# Editing a minibinder against an HdeA/HdeB family protein

## The starting design and how it sits

The starting design is a 69-residue minibinder with three helices, and its target is an HdeA/HdeB family protein from unclassified Hyphomicrobiales. All structures and binding outcomes here are computed, and none is backed by experiment.

Target sequence: MRPAMLIATIGALSFAPISATRAADCDTLLHLHGYLTVATVRCGFTEAPNIIDAASTCRSQVGKAWATKTATDGIRFAQGEMVAKGGISPWCSFVRGQYPSLVSGKAR

Starting binder: QQQQPSPAGQATPAEIEEMMKKPKKRVKKEKLGKDQKKAEKKYGKEFKKLVKIAEAMWDNPEEAAKLLQ

Predicted structure:
């Protein structure tokens, strides 16, 4: 039995850093979740599950009200970007091309 | 030679961080504010539903899937 690779302790004691999430700020992850929710609804994409999980972890840490506000900002940003790109269809193509790892599925 | 196969639609933290920097380069915040106001008039009926869906994905994934239909 190997104890094994006991790890590369990635934050062995950091149970969920409050000031810094591992690679991205909680504000960034929550904003991104809101943005990708628009892509899910308007483009028919599926948001990457690990983004949903990361945003949910951030929500537990920063509180529901802040998480909802920040995700709402992401939704507004996506809708504004949709106008800037000339509508839903060109925006969906843009999202697919720019963020292929963050969404899956085909645009409708 | 060997790469770690990732499931489709799974992102790394590094990809997330890089991606969020790009919106600042693609669209200036001032122009985006004007476009956001236009978007509110054009897409605003669904805004509350979008917020509800985003929240449901955290709390009740089955409800979120239903709302997405």
């Amino acid at each position: 039995m190997r104890p094994a690779m006991l790890i590369a302790t990635i934050g062995a004691l950091s149970f969920a850093p409050i000031s810094a999430t591992r690679a991205a700020d909680c504000d960034t992850l929550l904003h991104l979740h809101g943005y990708l929710t628009v892509a899910t609804v308007r483009c028919g994409f599926t948001e990457a599950p690990n983004i949903i999980d990361a945003a949910s972890t951030c929500r537990s840490q920063v509180g529901k009200a802040w998480a909802t506000k920040t995700a709402t900002d992401g939704i507004r940003f996506a809708q504004g970007e949709m106008v800037a790109k000339g509508g839903i269809s060109p925006w969906c193509s843009f999202v697919r091309g720019q963020y292929p790892s963050l969404v899956s599925g085909k645009a409708r | 030679q060997q790469q770690q196969p990732s499931p489709a639609g799974q992102a790394t933290p590094a990809e997330i961080e890089e991606m969020m920097k790009k919106p600042k380069k693609r669209v200036k915040k001032e122009k985006l504010g004007k476009d956001q106001k236009k978007a509110e008039k054009k897409y605003g009926k669904e805004f509350k539903k979008l917020v509800k869906i985003a929240e449901a994905m955290w709390d009740n994934p089955e409800e979120a899937a239903k709302l997405l239909q």

The binder's first two helices make most of the interface. On helix 1, I16, M19 and M20 gather around target L32, while P23 rests against target F77. Helix 2 runs along the target's helices, placing F47 against target T72, I75 and R76, and A54 against target H33 and T37. Near its end, W58 sits among target L30, H33, A55, S56, R59, A67 and A71. Helix 3 reaches target T40 and V41 through L68.

Each trial edits the current lead, meaning the best design so far. Edits always refer to the binder, and target residues are labelled as such.

## Trial 1: L32H, Y43Q and F47A

Together, L32H, Y43Q and F47A are predicted to leave binding about the same. In the loop before helix 2, H32 gives up leucine's contacts with target F77 and G80. On the helix, Q43 loses target M82 and I88 but makes a backbone hydrogen bond to target Q79, and A47 retains only target R76. The contacts do not explain why so much lost packing costs so little. The starting design stays.

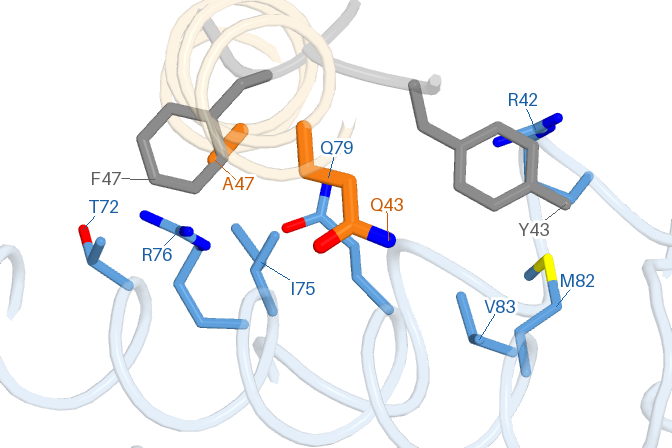
Y43Q and F47A near target I75, R76, Q79 and M82, with old side chains in gray, new ones in orange and target residues in blue. Dashes in these pictures mark polar contacts in a single prediction; the description keeps to bonds found in a majority of the models.

## Trial 2: P5L

Set against the current lead, the P5L variant is about equal in predicted binding. Neither proline nor leucine holds a steady contact from this spot in the N-terminal loop, so the added hydrophobic surface apparently finds no partner. The edit is dropped.

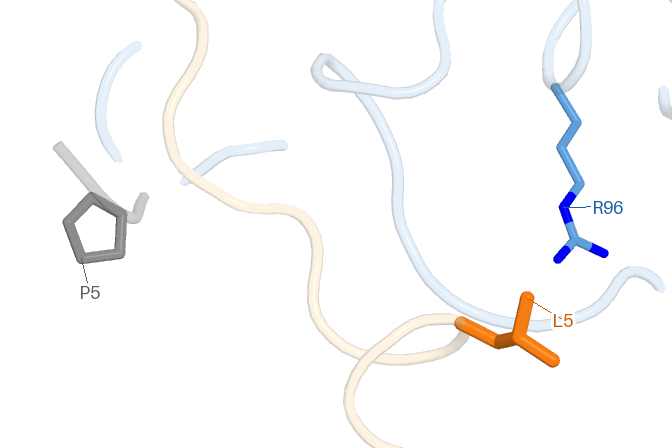
P5L and target R96, with the old binder laid onto the new pose.

## Trial 3: K22E

K22E brings essentially no change in modelled binding. The helix 1 lysine only grazes target Y99, and glutamate makes no lasting contact, although binder R26 gains packing on target F77. Reversing a charge so marginal to the interface seems to matter little, and K22 stays.

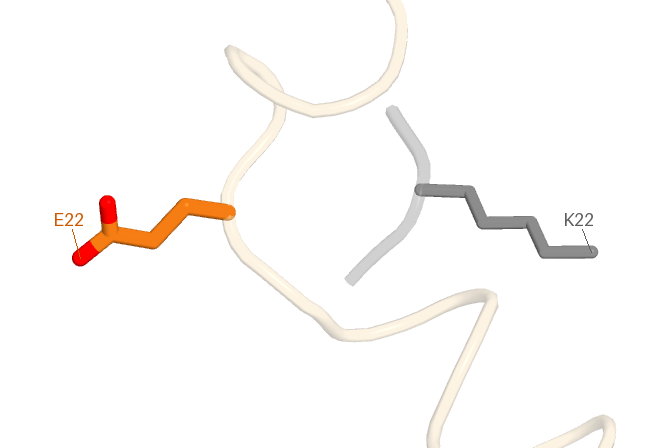
K22E, with the old binder overlaid on the new pose and no target residue close enough to draw.

## Trial 4: P23H

P23H is predicted to make the binder bind the target better. Proline at this helix 1 position touches only target F77. Histidine packs against target H31, L32, Y35, F77 and Y99, and hydrogen bonds to that same H31 and Y99. A flat ring with polar atoms plausibly suits this largely aromatic pocket, which proline cannot fill.

Nearby, binder K22 gains a hydrogen bond to the backbone of target Q98, while binder E15 loses its bond to target S101. P23H is carried forward.

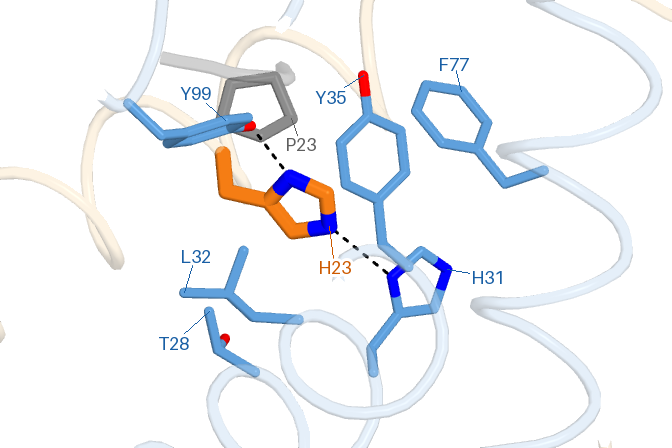
P23H among target H31, L32, Y35, F77 and Y99, with the old binder laid onto the new pose.

## Trial 5: E46D

Compared with the current lead, the E46D variant shows much the same computed binding. Aspartate is one carbon shorter than glutamate, yet it preserves the salt bridge from helix 2 to target R42, which may be why little changes. The current lead keeps E46.

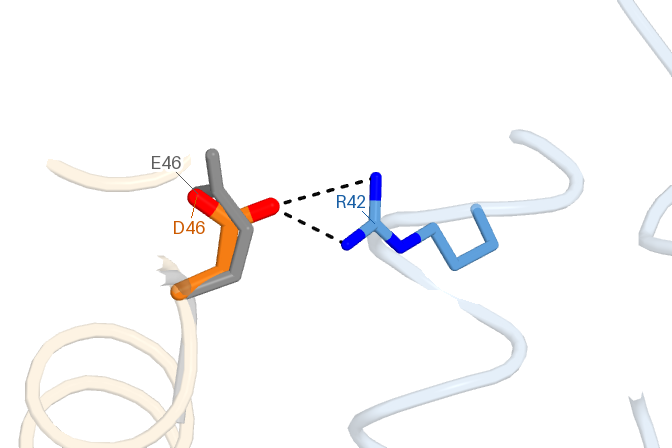
E46D beside target R42.

## Trial 6: Q10N, L50S and L68A

The combination of Q10N, L50S and L68A is a predicted improvement on the current lead. In the N-terminal loop, N10 loses a faint contact with target S101. On helix 2, S50 keeps target I75 but releases target V38 and V41. On helix 3, A68 only brushes target T40, where leucine lay against target T40 and V41.

Elsewhere, binder Y43 gains packing on target R42 and binder F47 a backbone hydrogen bond to target Q79, while the salt bridge from binder E46 disappears. Smaller side chains may let helix 2 settle differently, but the contacts offer no clear explanation, and no single edit can take the credit. All three are carried forward.

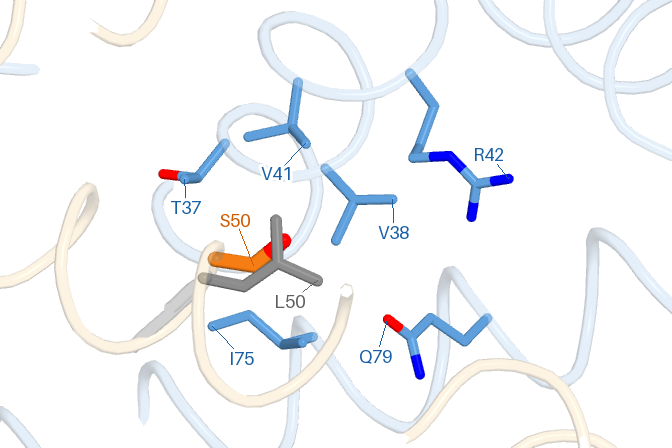
L50S near target V38, V41 and I75.

## Trial 7: K22S, Y43D and E46W

K22S, Y43D and E46W together are expected to make binding worse. On helix 1, S22 still hydrogen bonds to target Q98. On helix 2, W46 adds target V41 to the existing contact with target R42. D43, however, scarcely reaches target R42, whereas tyrosine covered target R42, Q79 and M82.

Glutamine was tolerated at position 43 in trial 1, so losing the ring is probably not the whole cause. A short, charged aspartate, which also forms helices poorly, may be the problem, but the other edits cannot be excluded. None is kept.

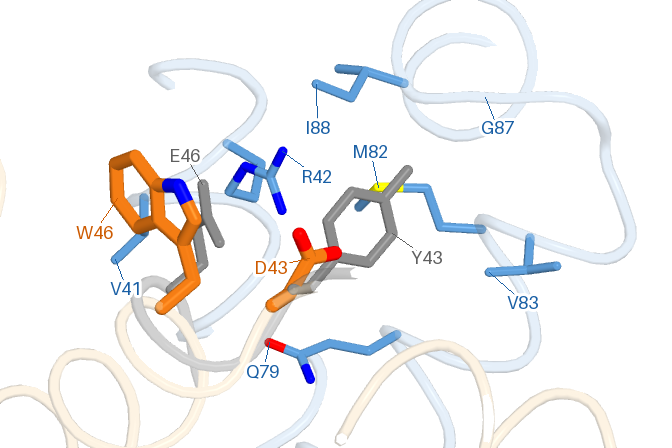
Y43D and E46W near target V41, R42, Q79 and M82.

## Trial 8: A39Y, M57S and W58R

Set against the current lead, the variant with A39Y, M57S and W58R is far inferior in predicted binding. All three lie on helix 2. Y39 contacts target V83 instead of Q79, and neighbouring binder D35 loses its packing. S57 gives up methionine's hold on target H33 and I52, leaving only glancing contacts. R58 hydrogen bonds to target R59 and T68 but loses tryptophan's packing on target L30, H33, A55, S56 and A71.

A flexible, charged side chain is probably a poor substitute for a broad ring in this pocket, although the trial does not isolate that edit. The set is discarded.

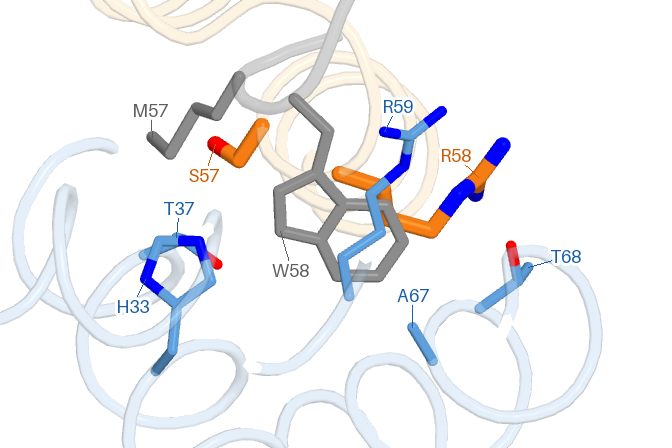
W58R and M57S near target H33, T37, R59 and T68, with the old binder laid onto the new pose.

## Trial 9: A8I, V51Y and W58G

A8I, V51Y and W58G amount to a regression in modelled binding. Loop position 8 remains at the fringe of the interface, and on helix 2, Y51 trades target T72 and I75 for T68. Glycine has no side chain, so G58 vacates the tryptophan pocket and merely skims target S56 and R59.

Both variants that remove W58 fare worse, which suggests that the ring matters, though each carries other edits. The current lead is unchanged.

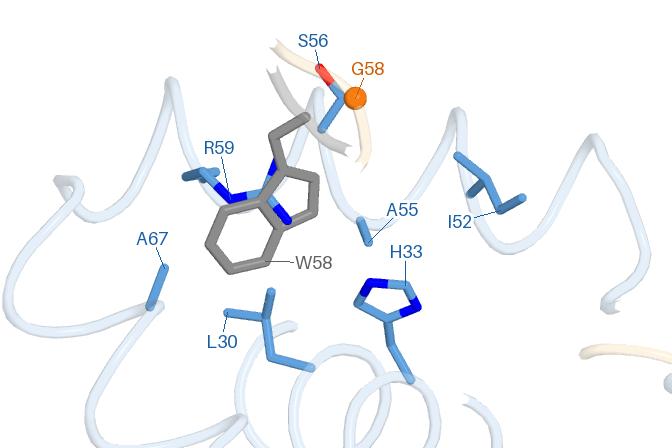
W58G among target L30, H33, A55, S56, R59 and A67.

## Trial 10: R26Q

R26Q is predicted to make little difference to binding. The helix 1 arginine forms a salt bridge with target E81, leans on target F94 and hydrogen bonds to target Y99. Glutamine instead hydrogen bonds to target E81 and Q98, which may compensate for the lost charge pair. The edit is not kept.

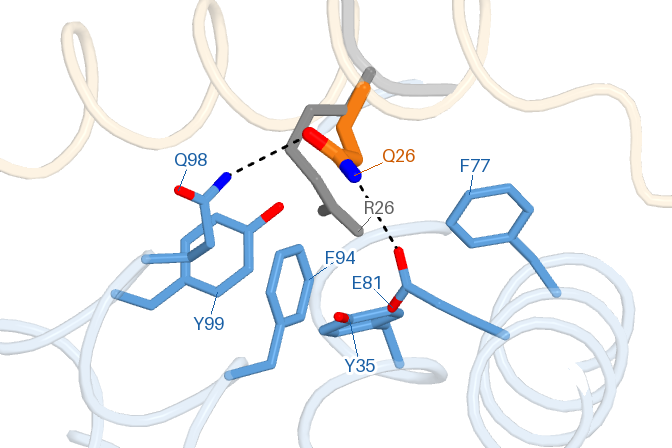
R26Q near target E81, F94, Q98 and Y99.

## Trial 11: Q2H and E55K

Beside the current lead, the variant with Q2H and E55K is nearly indistinguishable in computed binding. Loop position 2 has no stable contact before or after. On helix 2, K55 loses glutamate's hydrogen bond to target T68 but still lies against that residue, suggesting that the bond is dispensable. Neither edit is adopted.

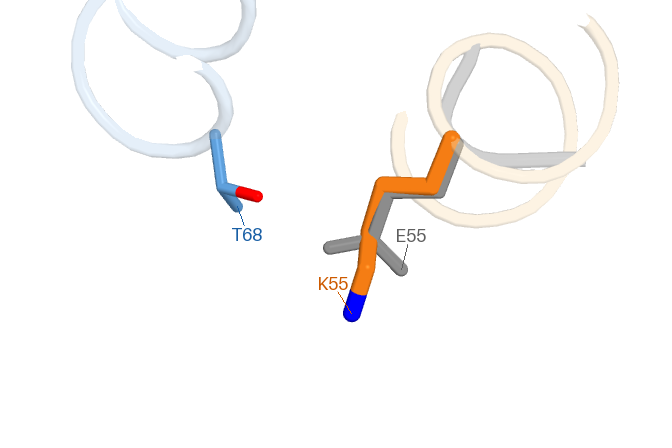
E55K beside target T68.

## Trial 12: H23Y

H23Y marks no real change from the current lead in predicted binding. Tyrosine fills the same pocket of target H31, L32, Y35, F77 and Y99. It keeps the hydrogen bond to target H31 and exchanges the one to target Y99 for one to the backbone of target H31. This supports the idea that the site favors a polar aromatic ring, with either serving. H23 stays.

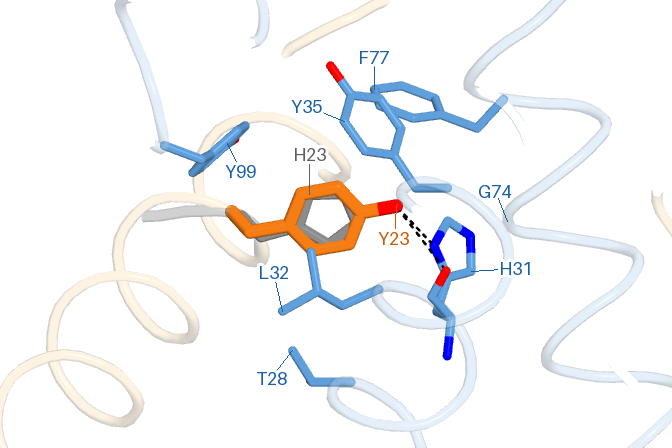
H23Y among target H31, L32, Y35, F77 and Y99.

## Trial 13: A54P

A54P is predicted to make the binder bind far worse. Alanine sits against target T37 and makes a backbone hydrogen bond to target H33, while proline holds no steady contact at all.

Proline lacks the amide hydrogen that a helix uses for its internal bonds, so it probably distorts helix 2. Changes further along fit that reading: binder I53 picks up target A71 and I75, and binder F47 loses target T72. The edit is rejected.

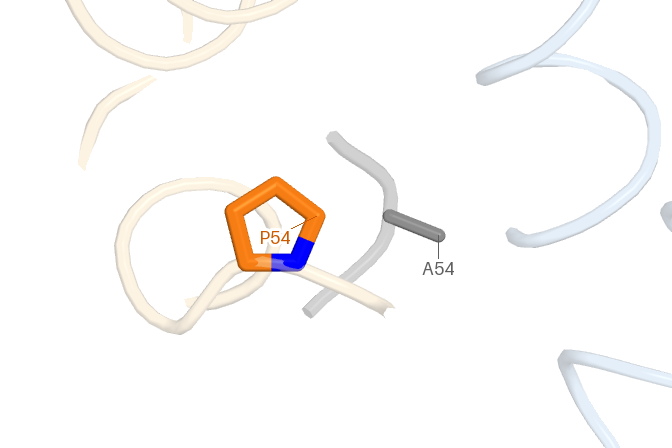
A54P, with the old binder overlaid on the new pose and no target residue near enough to draw.

## Trial 14: R26I

Set against the current lead, the R26I variant has similar modelled binding. Isoleucine gives up arginine's polar bonds to target E81 and Y99 and rests on target F77 and Q98 instead. Taken with R26Q, this suggests that the position accepts quite different chemistries and does not depend on its salt bridge. R26 remains.

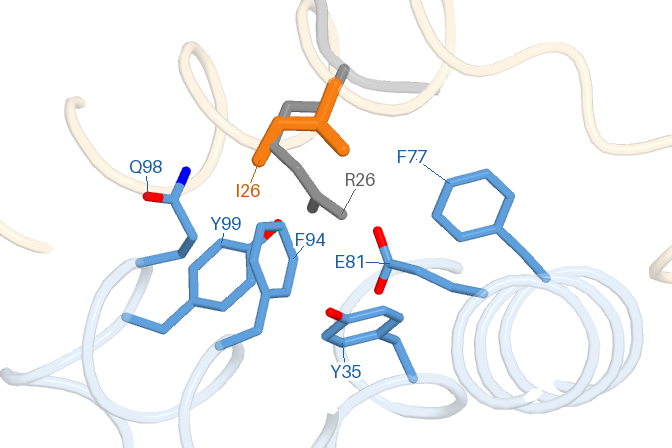
R26I near target F77, E81, Q98 and Y99.

## Trial 15: M20P and L32F

M20P with L32F is a step back in predicted binding. On helix 1, P20 loses methionine's contacts with target D25 and T28, keeps target L29 and adds target L32. In the loop, binder F32 retains target F77, G80 and E81 and adds target A84.

Since the phenylalanine loses no contact, a proline disturbing helix 1 is the likelier cause, but the edits are not tested apart. Both are dropped.

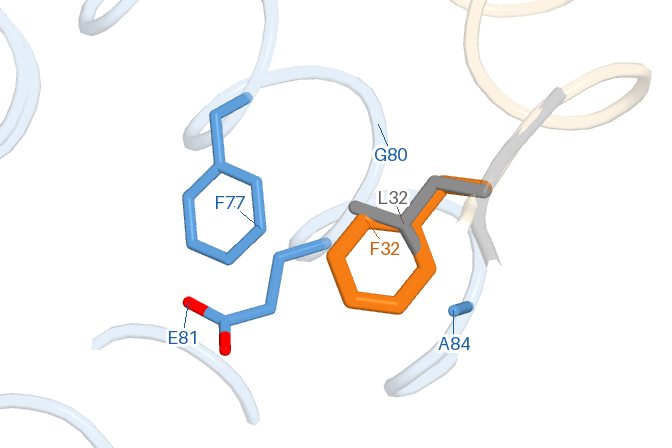
L32F near target F77, G80, E81 and A84.

## Trial 16: Q36I and I53V

Q36I and I53V together are predicted to make binding better. Both lie on helix 2. I36 contacts target R76 as glutamine did, perhaps offering a better match to the nonpolar stem of the arginine. V53, though smaller than isoleucine, keeps target T37 and adds target V41.

Binder M57 also regains target T40, while binder W58 loses target A71. A closer fit of the helix is plausible, but the contribution of each edit is unknown. Both are carried forward.

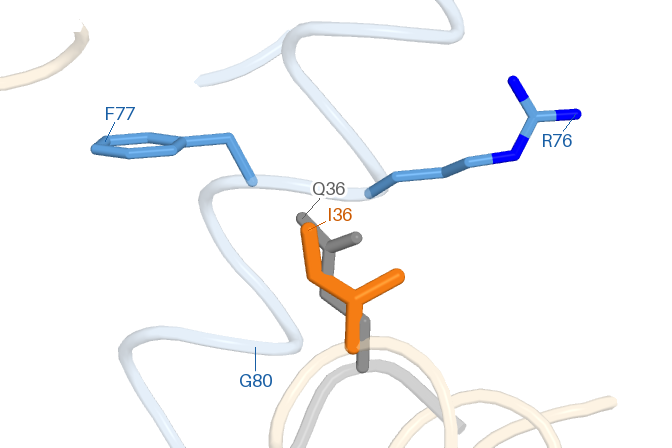
Q36I near target R76, F77 and G80.

## Trial 17: K22Q and R26Q

Compared with the current lead, the variant with K22Q and R26Q is about level in computed binding. On helix 1, Q22 preserves the hydrogen bond to the backbone of target Q98. Q26 loses the salt bridge but hydrogen bonds to target Y35, E81 and Y99. One polar network appears to stand in for another, and the edits are not kept.

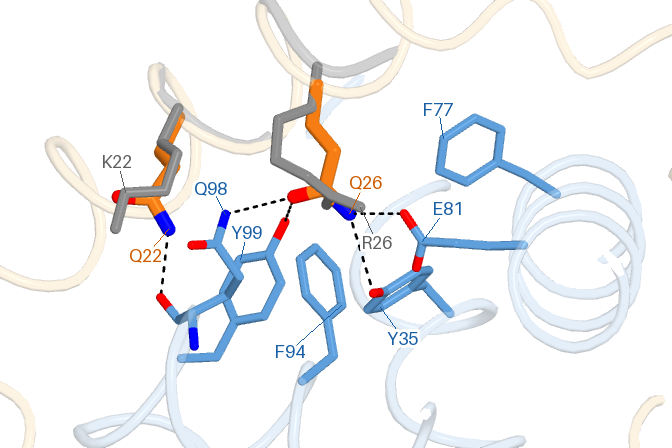
R26Q and K22Q near target Y35, E81, Q98 and Y99.

## The final design

The best design overall comes from trial 16 and carries Q10N, P23H, Q36I, L50S, I53V and L68A. Its predicted binding is far better than that of the starting design, and its interface is modelled with confidence.

Final binder: QQQQPSPAGNATPAEIEEMMKKHKKRVKKEKLGKDIKKAEKKYGKEFKKSVKVAEAMWDNPEEAAKLAQ

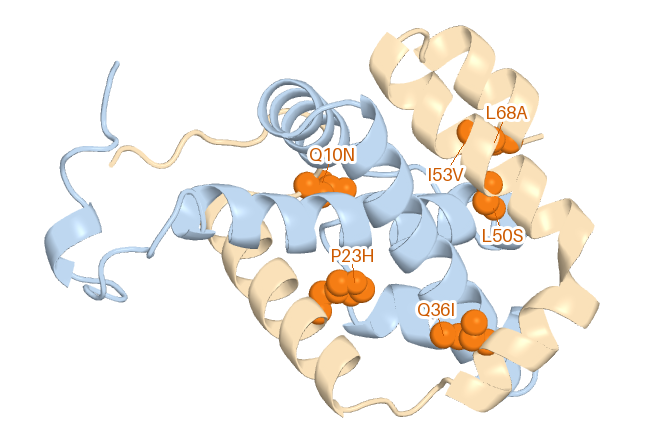
The whole final complex, with the target in pale blue, the binder in pale orange and side chains that differ from the start as orange spheres.

## What this target wants from a binder

The predictions favor a ring in each of two pockets. Binder position 23 does well with histidine or tyrosine among target H31, Y35, F77 and Y99, and P23H is the only gain traced to a single edit. Position 58 appears to want tryptophan among target L30, H33, A55 and R59, though that evidence comes from combined edits.

Along helix 2, the favored design keeps alanine at 54 against target H33 and T37, with methionine at 57 nearby. It has the smaller serine at 50 and valine at 53, and a nonpolar isoleucine at 36, each adopted as part of a group. Binder positions 22, 26 and 55 tolerate changes of charge, and edits near the N terminus at 2 and 5 bring no predicted benefit.

The predictions argue against proline at 54 and probably at 20, against stripping the large side chains from 57 and 58, and, more tentatively, against pairing aspartate at 43 with tryptophan at 46.